The surface this binder covers on the FHA domain protein from Chloracidobacterium thermophilum is a patch of hydrophobic strand residues, bordered by loops that carry polar, charged and aromatic side chains. The starting design was a helical minibinder of 74 residues. All structures and outcomes here were computed, not measured, so the predicted effects on binding may be mistaken.

Target sequence: MPPTVIARSPAAGGAADTVVCDQCGKINPATNSFCAGCGAPLPSPLMKTIVRTSERPPTRVARLCLIQEGGGDGEVYEIKGDELTIGRNSGDIRFPHDGYMSGRHARIIRRGDEFILQDDNSRNGTFKKIDGPVTLKSGDILLIGKQLFRFEV

Starting binder: SDMVDVLIRFYKLNGFPSEMINILKAAKTREEKIEAIKRVMEFVRRRPHQLPKGFEAEEILGMLSNVLYDLENN

A model of the two together, with the target as the first chain:
């Protein structure tokens, strides 16, 4: 539930139909008088809080996963702020021994719920078919210098 | 790993034609890799429509050209 909004704008019906048990945390139908998970009494309907579990909407957790030579996952780089920069000798992620990577090679920019891949005028280019900024989707494979990444969100 | 191995993996993951991949996989020595890159570039020039959606021939040729230059000069 990406927008992080417990409140759907109108006092909408769907989410109003559930209640969270304050003893075990199980989500129950609002019509239940007792938690199906632990048997604790649930609050009266007038006092019930419409709650989503705290895990959503995600702040969109996005990351780059290196793809190792054998195909397994290597180092994982979480995109924590508004951008992540990649280069041979500068940026948030650096690969000083990658001769195919420019000193400042590429960046990923957070724009709301989207992630934009941008080549920083590198000598060899950035490949997920990049001829300008492109929106990333989860699972996209990127080639930056000699480094292969999978983008995940 | 060397850049040809990286290209093989990248092209496989993106669904490039097996003909391109197999030419590259067969090359083991530096001289074979130079020839393989040239052959793959020719494949791309002749059959740009066989590239996966989202990849333009000119971009792939540019990438291959840079690898070829590095192989020939190292």
């Amino acid at each position: 539930m990406p927008p992080t909004v417990i409140a759907r704008s109108p006092a909408a019906g769907g989410a109003a139909d559930t209640v969270v048990c304050d003893q075990c945390g199980k989500i129950n139908p609002a019509t239940n008088s007792f938690c199906a998970g632990c048997g604790a009494p649930l609050p009266s309907p007038l006092m019930k809080t419409i709650v989503r579990t705290s895990e959503r909407p995600p702040t969109r957790v996005a990351r780059l996963c290196l793809i190792q030579e054998g195909g397994g996952d290597g180092e994982v780089y979480e995109i924590k702020g508004d951008e992540l920069t990649i280069g041979r000798n500068s940026g948030d992620i650096r690969f000083p021994h990658d001769g195919y990577m420019s000193g400042r090679h590429a960046r990923i920019i957070r724009r709301g719920d989207e992630f934009i891949l941008q080549d920083d005028n590198s000598r060899n280019g950035t490949f997920k078919k990049i001829d300008g900024p492109v929106t990333l989707k989860s699972g996209d494979i990127l080639l930056i210098g000699k480094q292969l990444f999978r983008f995940e969100v | 790993s060397d850049m040809v191995d990286v290209l093989i993996r990248f092209y496989k993951l993106n669904g490039f034609p097996s003909e391109m991949i197999n030419i590259l996989k067969a090359a083991k020595t530096r001289e074979e890799k130079i020839e393989a890159i040239k052959r793959v570039m020719e494949f791309v020039r002749r059959r740009p429509h066989q590239l996966p959606k989202g990849f333009e021939a000119e971009e792939i040729l540019g990438m291959l050209s840079n690898v070829l230059y590095d192989l020939e000069n190292n």

The first variant combined D2Y, G54S, F55V and N66Q, and it ranked lower than the start. In helix 4, the binder's N66 had hydrogen-bonded to the target's N124, while the other three positions lay in loops with little or no contact. Glutamine's extra length may have spoiled that bond, but the model could not place the variant reliably, and no single change can be blamed.

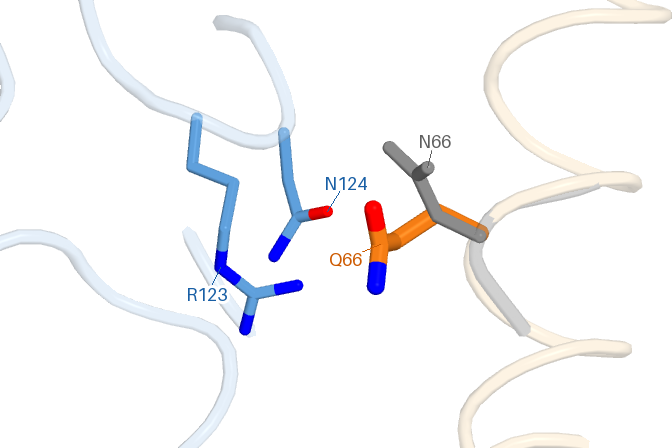
N66Q overlaid on the earlier pose near R123 and N124, with the old side chain gray, the new one orange and target residues blue. In every panel, a dashed line is a polar contact in that particular model; the text goes by what most predictions agree on, which may be fewer bonds.

S1T left the ranking about where it was. Threonine lost serine's packing against the target's E69 but kept the hydrogen bond to K146, which uses the binder's backbone and needs no particular side chain. The starting design remained the current lead.

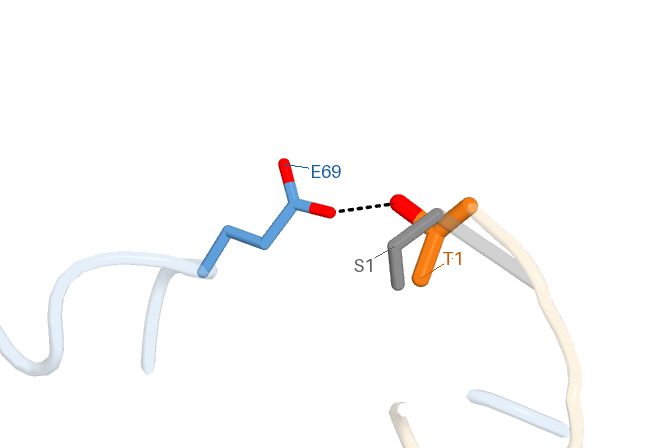
S1T beside the target's E69.

With M63R, the design was more likely to bind, by the model, and became the current lead. In helix 4, methionine had rested on the target's F127 and L143. Arginine kept the L143 contact, and the binder's F55 moved onto F127. Later models also showed R63 hydrogen-bonding to the target backbone around N124, so its value may lie in pairing a greasy stem with a polar tip.

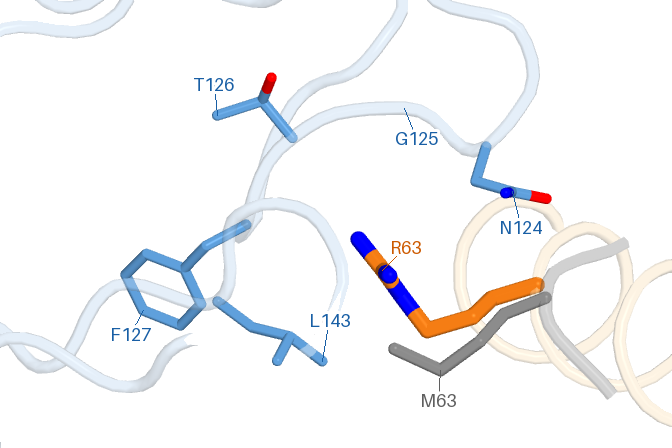
M63R with the target's N124 to F127 and L143.

D70N made no real difference to the rank and was not kept. This helix 4 residue still packed on the target's Y100, but traded a salt bridge with R123 for a hydrogen bond to N124, while the binder's N66 lost its own bond to N124. The gains and losses may have cancelled.

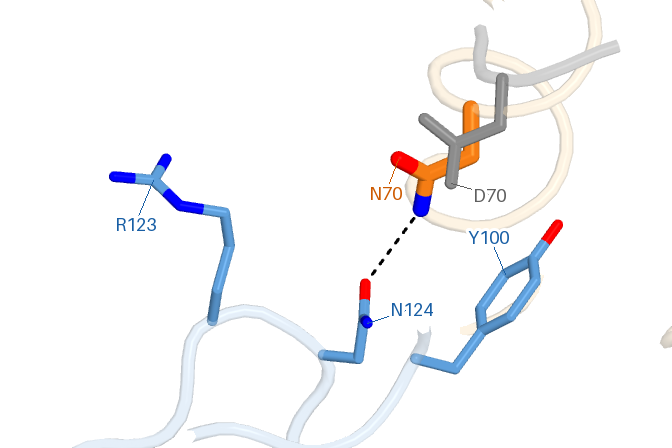
D70N near the target's Y100, R123 and N124.

Pairing S1E with F10L ranked far lower. The binder's F10, in helix 1, had lain across the target's F127, I141, L143 and L148, and leucine would cover less of that patch. Glutamate at position 1 would also put a negative charge beside the target's E69. Either could explain why no dependable pose emerged.

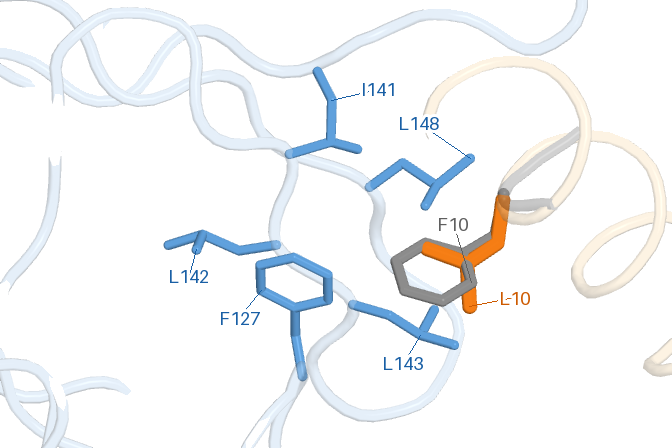
F10L overlaid on the earlier pose, with the target's F127, I141, L143 and L148.

A variant carrying V6Q, L7M, L13V and Y69D also fell far below the current lead. In helix 1, V6 had packed on the target's K146 and L148, and L13 on I67 and I141, whereas L7 and Y69 only grazed the target. The complex could not be modelled with confidence, but a polar residue at 6 and a shorter one at 13 plausibly weakened the hydrophobic face.

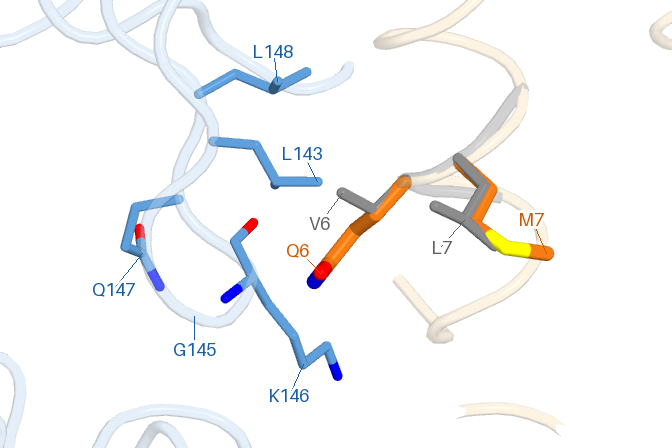
V6Q and L7M overlaid on the earlier pose, near the target's L143, K146 and L148.

M3F ranked about level with the current lead. Phenylalanine packed on the target's Y100 and K146 just as methionine had, suggesting room for either at the start of helix 1. The binder's R63 shifted from L143 to F127, and N66 lost its hydrogen bonds to R123 and N124. Methionine stayed.

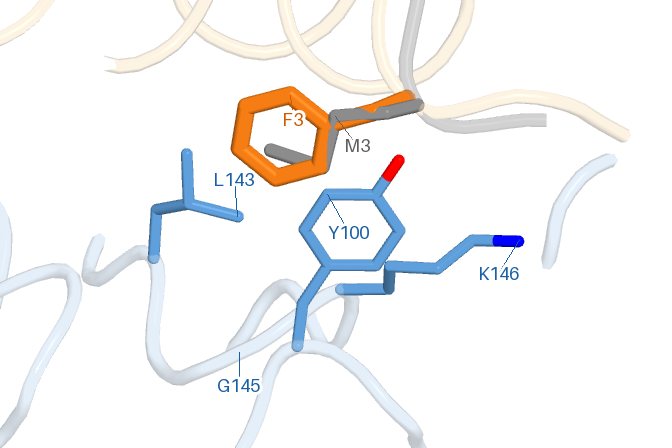
M3F with the target's Y100, L143 and K146.

V6D together with F10Y was much less likely to bind, by the model, and gave no reliable pose. Aspartate would bring a charge against the target's L148, and tyrosine a hydroxyl into the patch around I141 and L143. Burying polar groups without partners is costly, which could account for the drop.

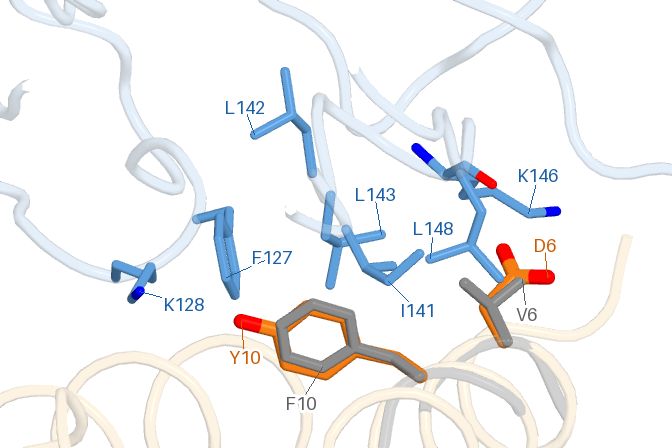
F10Y and V6D overlaid on the earlier pose, with the target's F127, I141, L143, K146 and L148.

Next came F10W, L13Q, E59Q and R63L, which together ranked lower. These changes enlarged the central ring, made the residue over the target's I67 and I141 polar, and removed arginine's polar tip. They also neutralized the binder's E59, which had packed along K128 to I130 and hydrogen-bonded to the backbone there. With the binding mode left uncertain, their effects could not be separated.

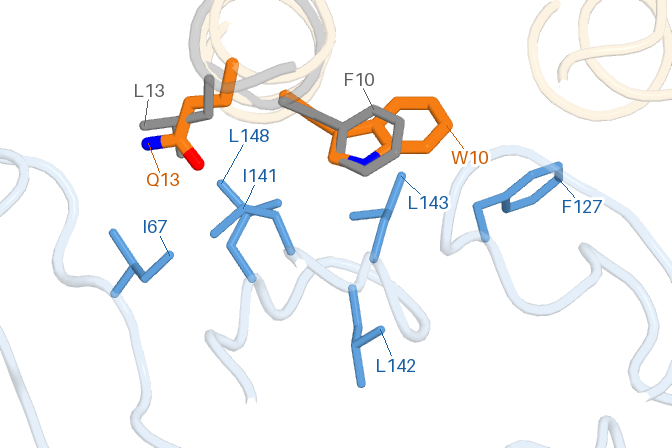
F10W and L13Q with the target's I67, F127, I141, L143 and L148.

The combination of D2S, R45K, K53P and E59S ranked higher, and all four were carried forward. In helix 4, S59 gave up glutamate's contacts with the target's K128 to I130 and packed on F127, which the binder's F55 left. Position 2 still only brushed K146, and 45 and 53 had no consistent contact. Proline may have stiffened its loop, but the contacts do not explain the gain.

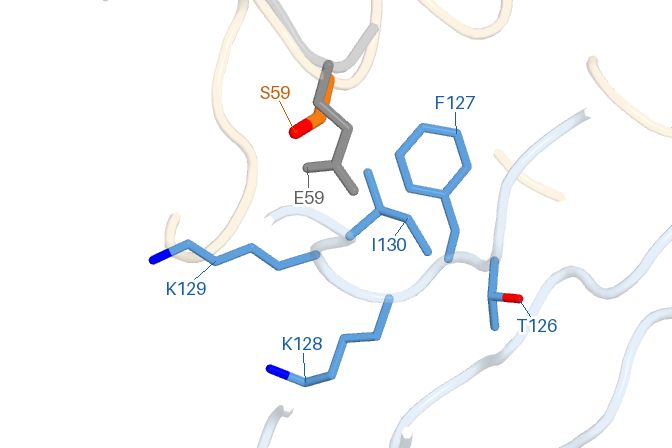
E59S beside the target's T126 to I130.

Introducing V6D and R63G sent the ranking far down, with no trustworthy pose. R63 had been hydrogen-bonding to the backbone of the target's N124, G125 and G145 and packing on N124, F127 and L143. Glycine can do none of that side-chain work and tends to destabilize helices. Aspartate again replaced the valine on K146 and L148, so both changes were suspects.

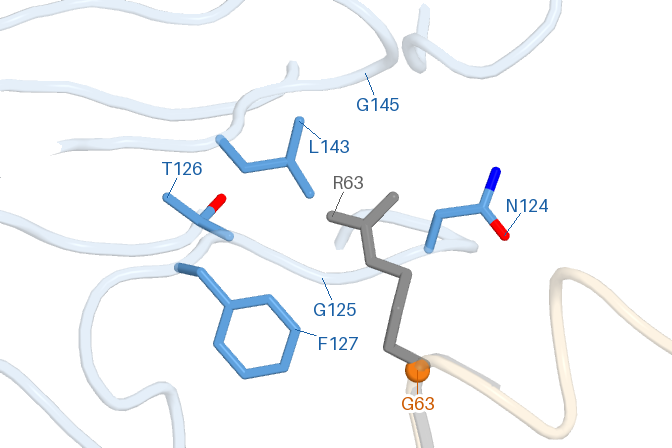
R63G overlaid on the earlier pose, with the target's N124, G125, F127, L143 and G145.

I60Q with D70E ranked higher and gave a new current lead. In helix 4, isoleucine had packed on the target's F127, whereas glutamine hydrogen-bonded to the backbone of K128. E70 kept aspartate's contact with Y100 and its salt bridge with R123. The binder's R63 exchanged a backbone bond to G125 for one to F127, while N66 gained packing on R123 and V67 on Y100. The pair seems to have seated the helix better, though neither was tested alone.

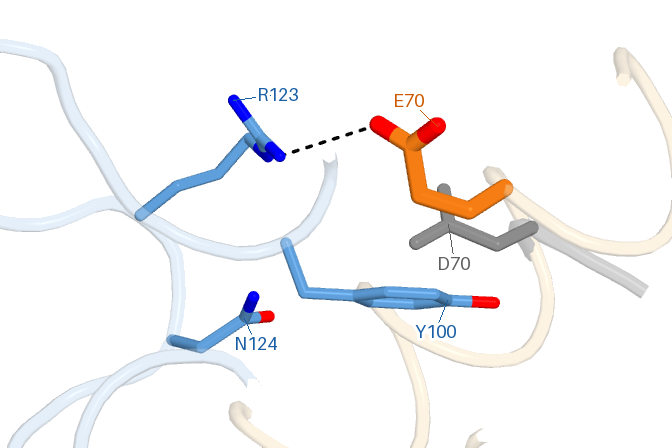
D70E near the target's Y100, R123 and N124.

The model judged a variant with R63M, V67P, E70D and E72D far less likely to bind. Methionine touched the target's F127 but lost arginine's backbone bonds and L143 contact. P67 hardly reached Y100, D70 lacked the R123 salt bridge, and position 72 stayed out of contact. The binder's F55 and Q60 also let go of K128, and N66 of R123. Proline may have distorted helix 4, compounding the loss of arginine.

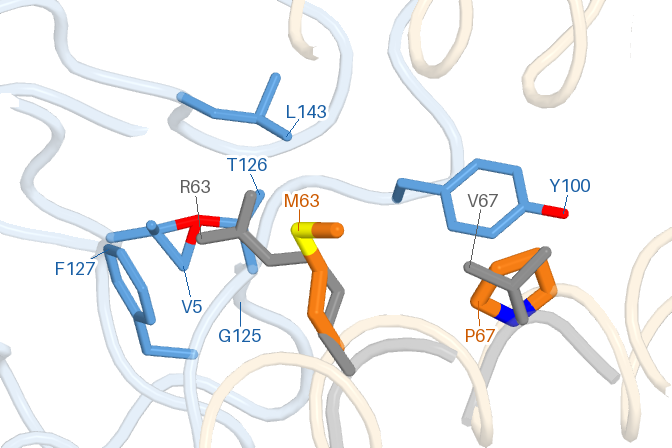
R63M and V67P near the target's Y100, F127 and L143, with the old binder overlaid on the new pose.

On its own, G62E ranked lower. This helix 4 glycine had only skimmed the target's I130, and glutamate found no stable partner. Meanwhile the binder's F55 and Q60 lost their contacts with K128, and S59 its contact with K129. The larger, charged side chain may have nudged the helix away from that loop.

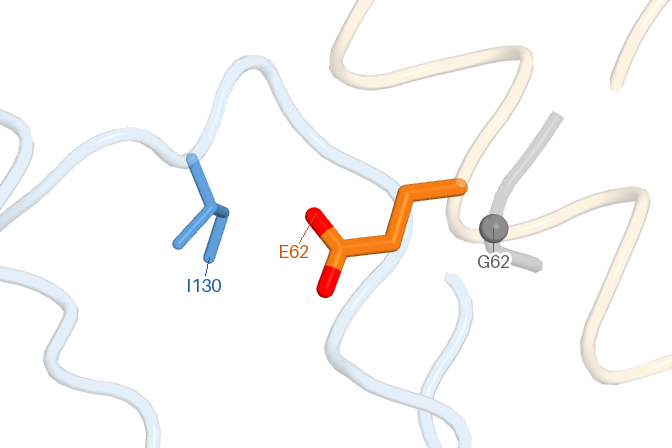
G62E beside the target's I130.

Changing E56Y and Y69F made binding more likely, by the model, and both entered the current lead. In the loop before helix 4, E56 had sat near the like charge of the target's D131. Tyrosine removed that pairing, packed on K129 and formed a backbone-to-backbone hydrogen bond with K128. The binder's Q60 added a bond to the F127 backbone. F69, in helix 4, made only a glancing contact with R123, so position 56 seemed the likelier contributor.

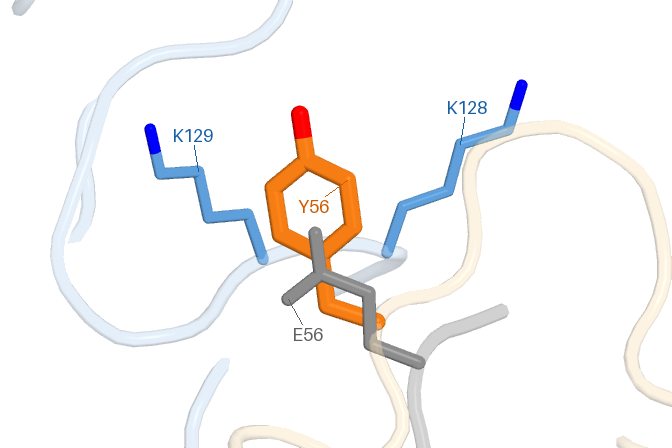
E56Y with the target's K128 and K129.

N22E plus Y56E ranked below the current lead. Position 22, in helix 2, made no lasting contact in either form. Restoring glutamate at 56 put a negative charge back near the target's D131 and undid the contacts with K128 and K129, along with Q60's bond to F127. Since F69 remained, this supported a role for the tyrosine, although an indirect effect of N22E could not be excluded.

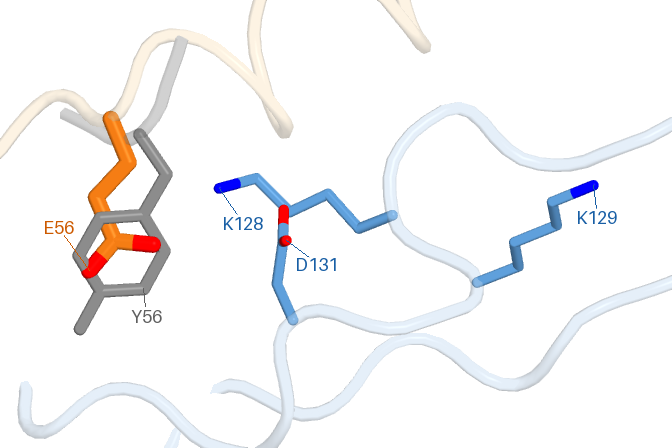
Y56E near the target's K128, K129 and D131.

The best design overall carried D2S, R45K, K53P, E56Y, E59S, I60Q, M63R, Y69F and D70E. It ranked far higher than the start, and its interface was predicted with confidence.

Final binder: SSMVDVLIRFYKLNGFPSEMINILKAAKTREEKIEAIKRVMEFVKRRPHQLPPGFYAESQLGRLSNVLFELENN

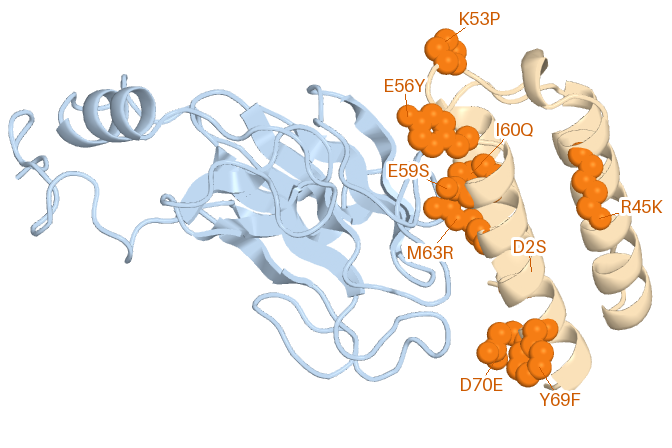
The final complex, with the target pale blue, the binder pale orange and side chains that differ from the start as orange spheres.

For this target, the predictions favor a hydrophobic helix face over I141, L143 and L148, supplied by the binder's V6, F10 and L13, with methionine or phenylalanine at 3 against Y100 and K146. Along the target's R123 to I130 loop, they favor side chains that hydrogen-bond to exposed backbone, especially arginine at 63, supported by Q60 and N66. They also favor tyrosine at 56 against K129, with V67 and E70 covering Y100.

The predictions argue against a negative charge near the target's D131, glutamate in place of the binder's G62, and proline or a new glycine within helix 4. Polar residues at 6 and 13 and replacements for F10 were disfavored too, though these, like the proline and glycine, were only tried alongside other changes.